A tryptophan in a loop near the end of the chain marks one edge of a binding site on the toxin YhaV. The rest of the site is largely helical, with phenylalanines set among charged side chains. The binder is an 87-residue minibinder that presents its first two helices to this surface. All structures and binding effects described here are computed, not measured.

Target: MQRHGWVLLFHECIVEQLQKLHAAAGRAERNDPKGFERNANVKLFRALSQLILETVPSDPARDEYRQGNTLGPAYRHWRRAKVGRRFRLFFRYDSKAKTIVFAWVNDEQTLRSAGSKSDPYAMFEKMLERGNPPDDWDSLVAASRSDWSTQEKR

Starting binder: FSDLLAQIYRLEKAVVALLRGPVVGNERLSEKAFAIFDATGALYERVEEDDAADLGEGERRRLRREYLRAIGEIRRALDELQREVRQ

Backbone model:
Amino acid sequence: MQRHGWVLLFHECIVEQLQKLHAAAGRAERNDPKGFERNANVKLFRALSQLILETVPSDPARDEYRQGNTLGPAYRHWRRAKVGRRFRLFFRYDSKAKTIVFAWVNDEQTLRSAGSKSDPYAMFEKMLERGNPPDDWDSLVAASRSDWSTQEKR
Amino acid sequence: FSDLLAQIYRLEKAVVALLRGPVVGNERLSEKAFAIFDATGALYERVEEDDAADLGEGERRRLRREYLRAIGEIRRALDELQREVRQ
């Protein structure tokens, strides 16, 4: 799919996380149908939906998405969008291809906590070093898809 | 205005469900889905902002009627799009 002239692709790593979040937000809605909008998972769902479908595609090159050396010096080209204090949405883009790849977002077990092994930057750096998601742009695009629903939902 | 926010969220969730897969590869349906997504986002922000404001009771009643009308328009557009996707 395209938004603001950018092709949007989703790596399997983020698809799994988005599915978990959508389920958690759905549970919050069922548990408190009249007050659920203040639930953290509902807020995160709304914030991520806006980032993925509007804000990042409006300008993926924004300086605020740069993370410097936080993933280590080899991975400066990775971008991230902050969602509140404790969540990070990791993505890359290529201006020539007009393509954005959303690769991963952390969850409640990997909240932002500097110095922690479960910190999102520590976790994502480890994922990159293991090759999933791939760091090579062509490999990353080849491993990514336009839809972010799992048709094998089970 | 918590009940309005809940209604808008449900519309947003439903259109995001279309955007994550069913409309992918169909430019016309994708455009319709993004228009609905934009409308839900804009309306949610307006309602949330006014909910935090110290408004008089008359103005709150007028805005509530306006917001319910806008929600109804978005719901109708979403219902139509969902039917088109199923065809």

On the binder's first helix, Y9 lies against target F36, V42, F45 and R46, while R10 and K13 form salt bridges with target E29, and R20 reaches target W148. On the second, F34 and F37 cover target L53, D38 pairs with target R3, and Y44 rests on target R46. Each design adds binder mutations to the incumbent, the best design so far.

The Y9L/K13E variant is predicted to be a far weaker binder than the incumbent. No reliable pose emerges. Leucine removes the ring from the first helix's hydrophobic contact, and glutamate puts a negative charge where lysine paired with target E29. Repulsion is plausible, but the mutations cannot be judged separately.

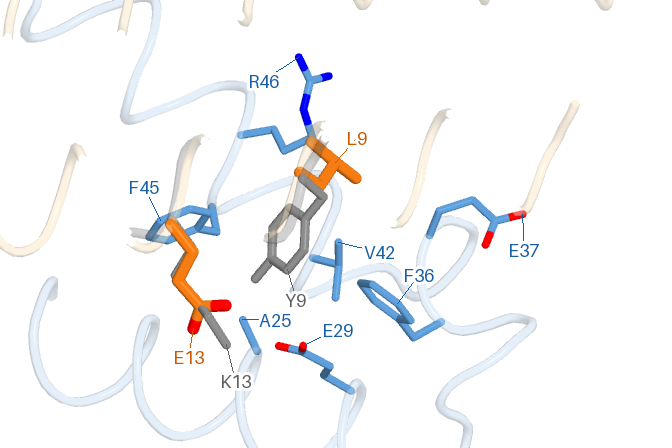
Y9L and K13E laid onto the earlier pose near target E29, F36 and F45, with old side chains gray, new ones orange and target residues blue. In every panel, a dashed line is a polar contact in that particular model; only those that persist from model to model count as bonds in the text.

For R10N with K13Y, predicted binding goes down sharply. Both salt bridges to target E29 disappear, along with R10's hydrogen bond to the backbone of target P33. The binder adopts a different pose, with Y13 against target K117 and N10 just grazing it. The lost contacts may have helped fix its position.

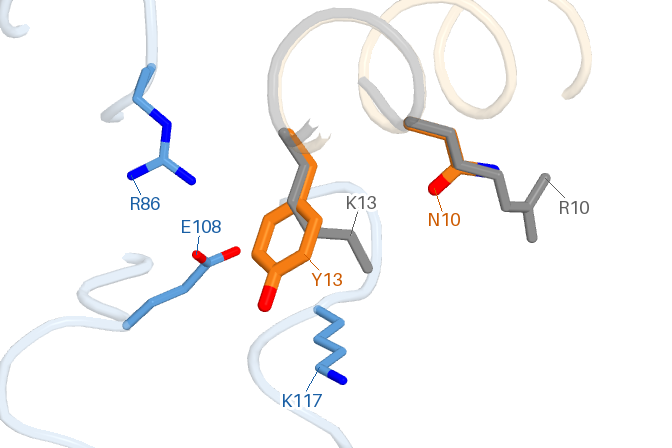
R10N and K13Y near target R86, E108 and K117, with the old binder laid onto the new pose.

The K13Y/D38W change badly hurts predicted binding. Y13 fits against target H22, A25, G26 and F45 and hydrogen-bonds to the H22 backbone, but gives up the salt bridge to E29. W38 hardly meets target R3, the aspartate's former partner, and binder Y9 loses target F45. The new packing apparently cannot repay these losses.

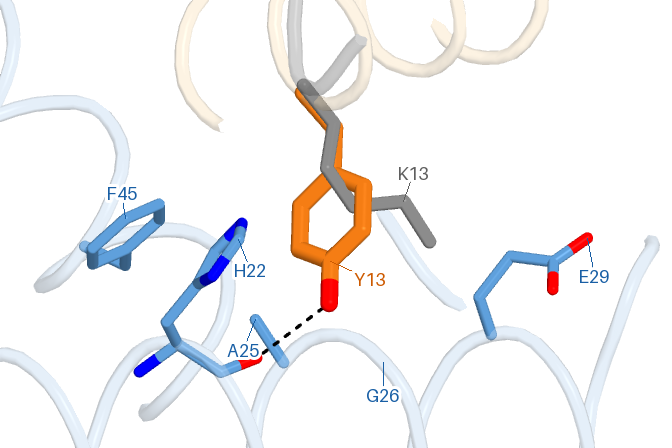
K13Y among target H22, A25, G26, E29 and F45.

Next to the incumbent, the L19W/V24K variant is expected to bind far worse. Binder L19 only brushes target M1, L53 and W148, and V24 sits against target S146. Added bulk or charge may fit poorly here, but without a dependable pose the cause stays open.

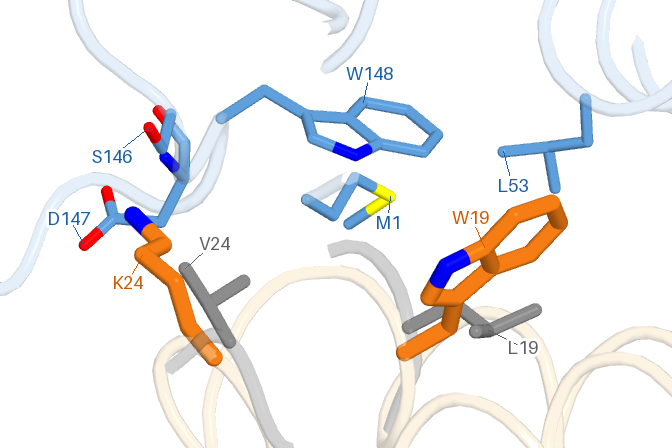
L19W and V24K laid onto the earlier pose near target M1, L53, S146 and W148.

Combining R20F and Y44T gives a weaker predicted binder. F20 keeps the backbone hydrogen bonds to target W148 and S149 and adds packing against target M1, F10, I52 and L53. However, the short T44 scarcely reaches target R46, binder Y9 and K13 lose target F45, and binder R10 loses its packing on target F36. Gains at one end seem to be outweighed at the other.

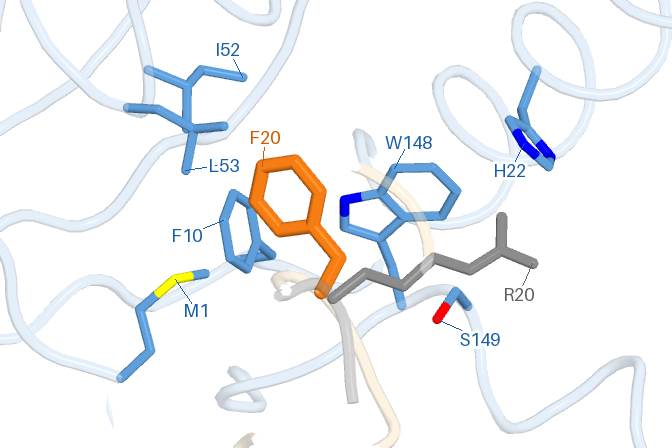
R20F beside target M1, F10, I52, L53 and W148.

With F34K and Y44W, computed binding falls steeply. No convincing complex forms. Lysine replaces a ring that lay on target M1, R3 and L53, bringing positive charge toward an arginine, while tryptophan enlarges the group beside target R46. Either could be responsible.

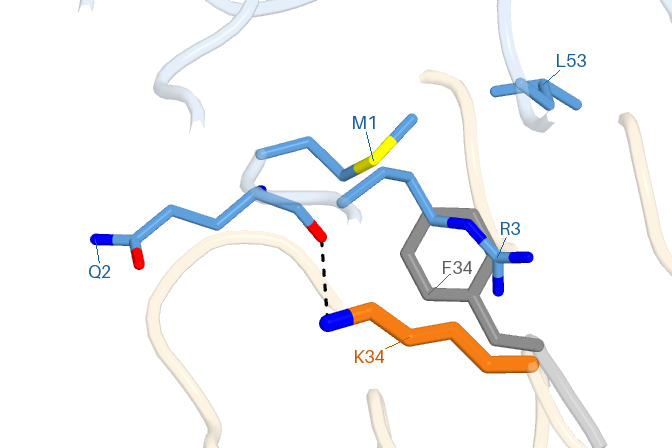
F34K beside target M1, Q2, R3 and L53.

The R20L/F34L change is predicted to hurt binding greatly. L20 touches target F10 and W148 and keeps the backbone bond to W148, but loses S149. The smaller L34 retains target R3 while letting go of M1 and L53. Neighboring parts of the interface thus thin together, although binder L19 gains target M1.

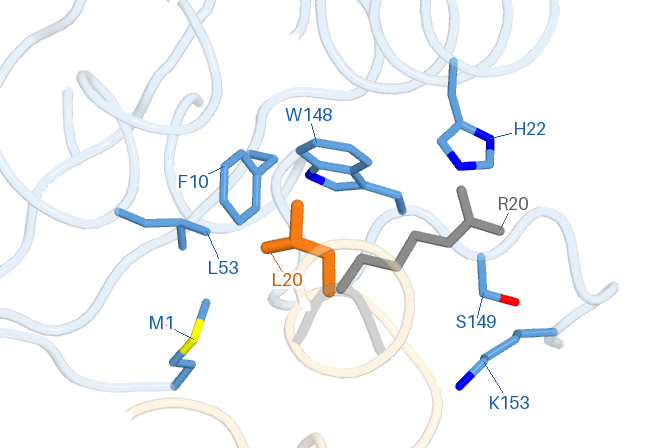
R20L near target F10, W148 and S149.

Compared with the incumbent, the Y9L/G41N variant binds better in the prediction. Glycine 41 had no steady contact, whereas asparagine offers an amide that hydrogen-bonds to target R46 and Q50. L9 keeps target F36, V42 and R46 and trades F45 for E37, while binder L5 and A6 gain target E37 and K34. The new hydrogen bonds are a likely benefit, though not an isolated one. Leucine is evidently tolerated at 9, which casts suspicion on K13E in the first design. Both mutations are carried forward in the new incumbent.

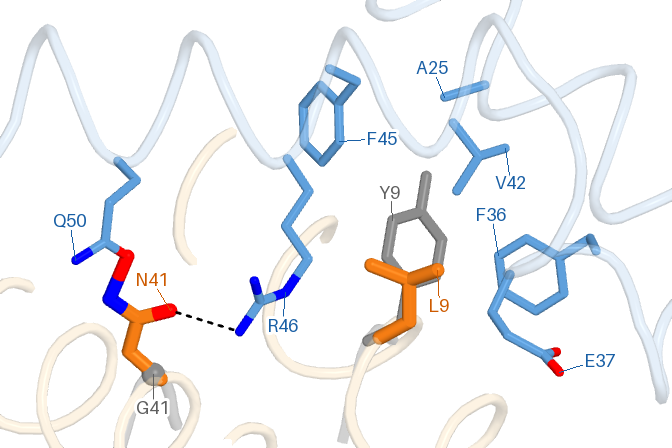
Y9L and G41N with target F36, E37, V42, R46 and Q50.

The D38E/Y44H variant is a much weaker predicted binder than this incumbent. Its pose is uncertain. Glutamate preserves the charge that pairs with target R3, but its extra length could bring it nearer target E54, already close to D38. Histidine offers target R46 a smaller ring than tyrosine does.

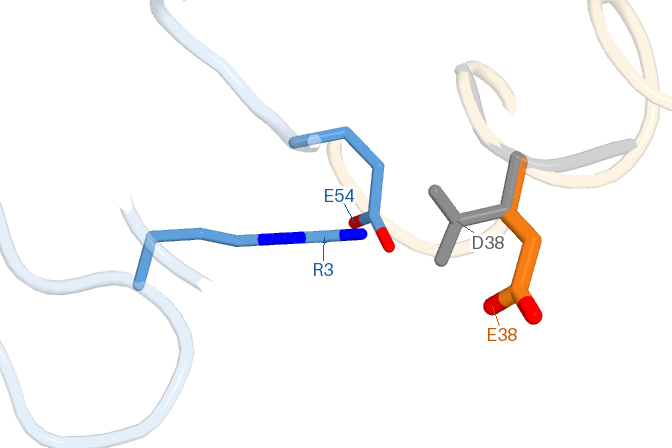
D38E laid onto the earlier pose with target R3 and E54.

For A17G with F34L, predicted binding stays about level. Binder residue 17 merely skims target H22 before and after. L34 holds target M1 and R3 but loses L53, and binder K13 gains target H22. Since leucine is acceptable at 34 here, R20L becomes the likelier cause of the earlier drop, although the backgrounds differ. Neither mutation is kept.

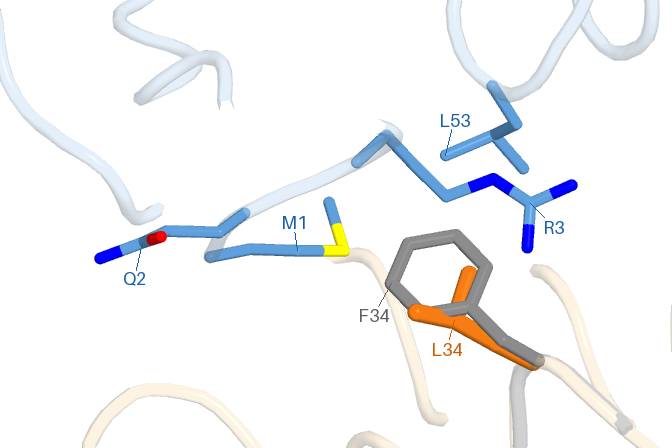
F34L beside target M1, Q2, R3 and L53.

The D3I/E12F change is roughly neutral for predicted binding. Binder residue 3 stays at the fringe of target K34. F12 gives up glutamate's salt bridge with target R46 and instead lies across F45, R46, S49 and Q50, suggesting an even exchange of charge pairing for packing. The incumbent stands.

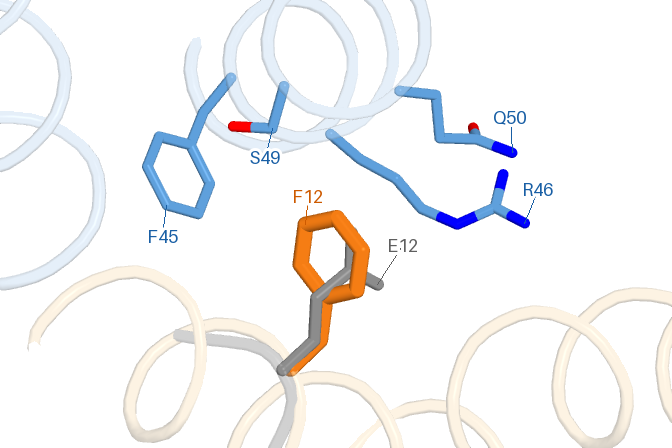
E12F against target F45, R46, S49 and Q50.

Relative to the incumbent, the K13V/F37L variant is modelled to bind worse. V13 keeps target F45 and makes a backbone hydrogen bond to H22, but loses E29 and F36. L37 retains target L53 without reaching S49, and binder N41 loses its hydrogen bond to target R46. Shrinking both side chains may leave the interface underfilled.

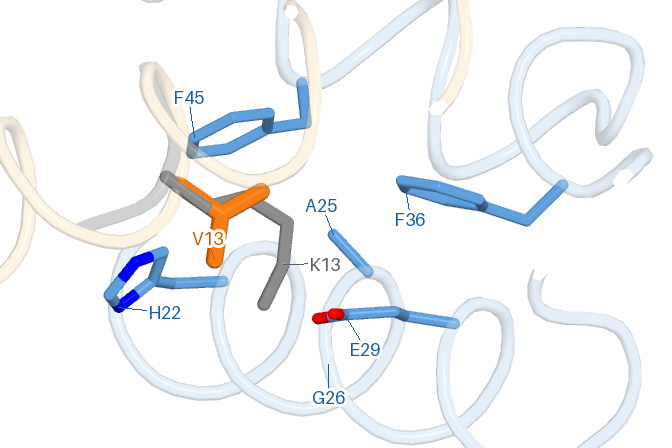
K13V near target H22, E29, F36 and F45.

Pairing K13E with D38V yields a far weaker predicted binder. Again no pose can be trusted. Glutamate would face the like charge of target E29, and valine cannot form a salt bridge with target R3, so a charge pair is broken on each helix.

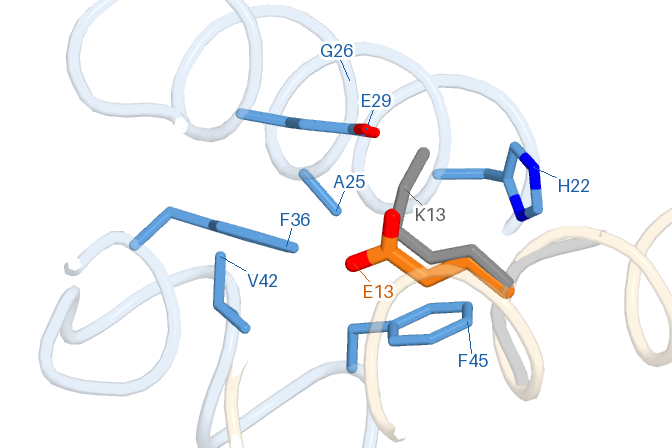
K13E laid onto the earlier pose near target H22, E29, F36 and F45.

With D3E and Y44M, expected binding drops a long way. The complex has no well-defined pose. Binder D3 hardly touches target K34 and has already appeared to tolerate isoleucine, so the likelier culprit is the loss of the tyrosine ring against target R46.

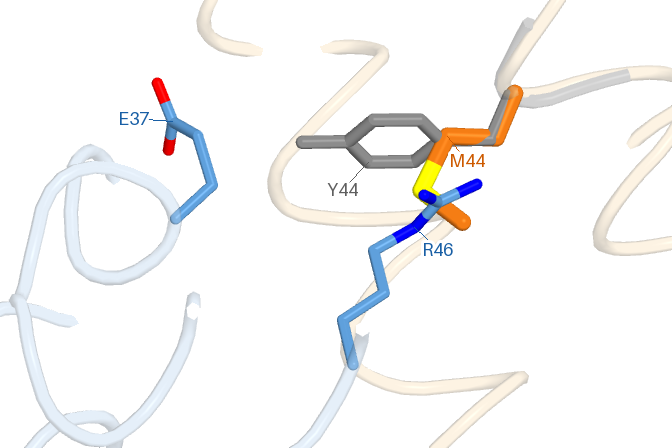
Y44M laid onto the earlier pose with target E37 and R46.

The K13I/T40I change helps predicted binding. I13 surrenders the salt bridge to target E29, but packs against A25 and F45 and makes a backbone hydrogen bond to H22. Binder V16 gains target H22 and V24 gains target D147, while L5, A6 and L9 shed some contacts. Isoleucine may fill this spot better than valine without the bulk of tyrosine. Residue 40 has no steady target contact before or after, so contacts cannot explain any part it plays. Both mutations are kept.

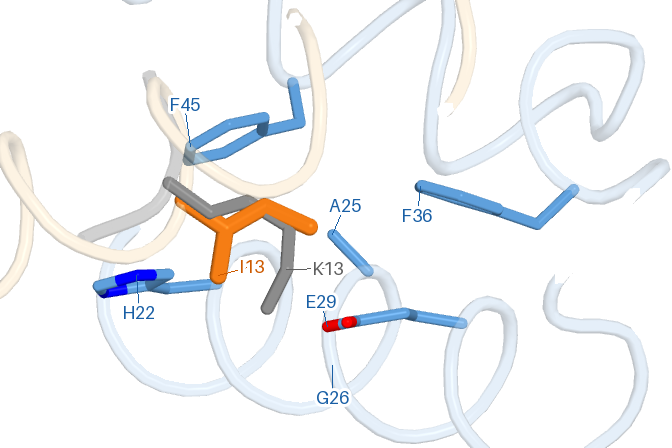
K13I among target H22, A25, E29 and F45.

This design, carrying Y9L, K13I, T40I and G41N, is the best overall. It has a confidently modelled interface and is predicted to bind far better than the start.

Final binder: FSDLLAQILRLEIAVVALLRGPVVGNERLSEKAFAIFDAINALYERVEEDDAADLGEGERRRLRREYLRAIGEIRRALDELQREVRQ

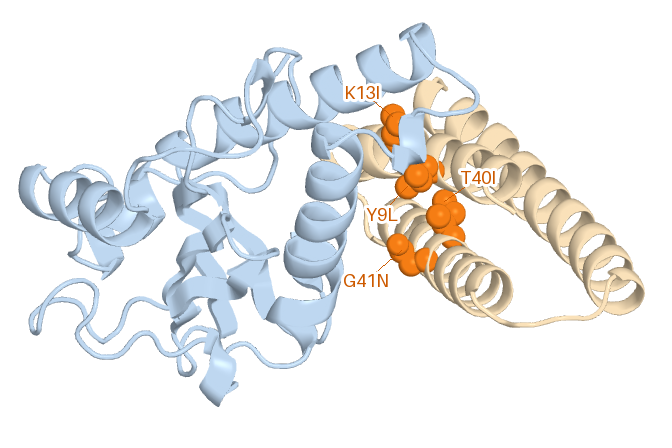
The final complex, with the target pale blue, the binder pale orange and side chains that differ from the start as orange spheres.

The predictions favor a binder that covers this target's hydrophobic patches and pairs with the charges around them. On the first helix, that means leucine at 9 against target F36, isoleucine at 13 against target A25 and F45, and arginine at 10 for target E29. Arginine at 20 lies against target W148, with backbone bonds to that loop. Position 12 accepts either glutamate or phenylalanine beside target R46.

On the second helix, they favor phenylalanine at 37 over target L53, phenylalanine or leucine at 34, aspartate at 38 for target R3, asparagine at 41 for target R46 and Q50, and tyrosine at 44 against target R46. Isoleucine at 40 accompanies these from outside the interface. The changes to avoid are glutamate or tyrosine at 13, lysine at 34, and replacement of R10, R20, D38 or Y44. Because every mutation was tested with a partner, these preferences remain inferences about individual positions.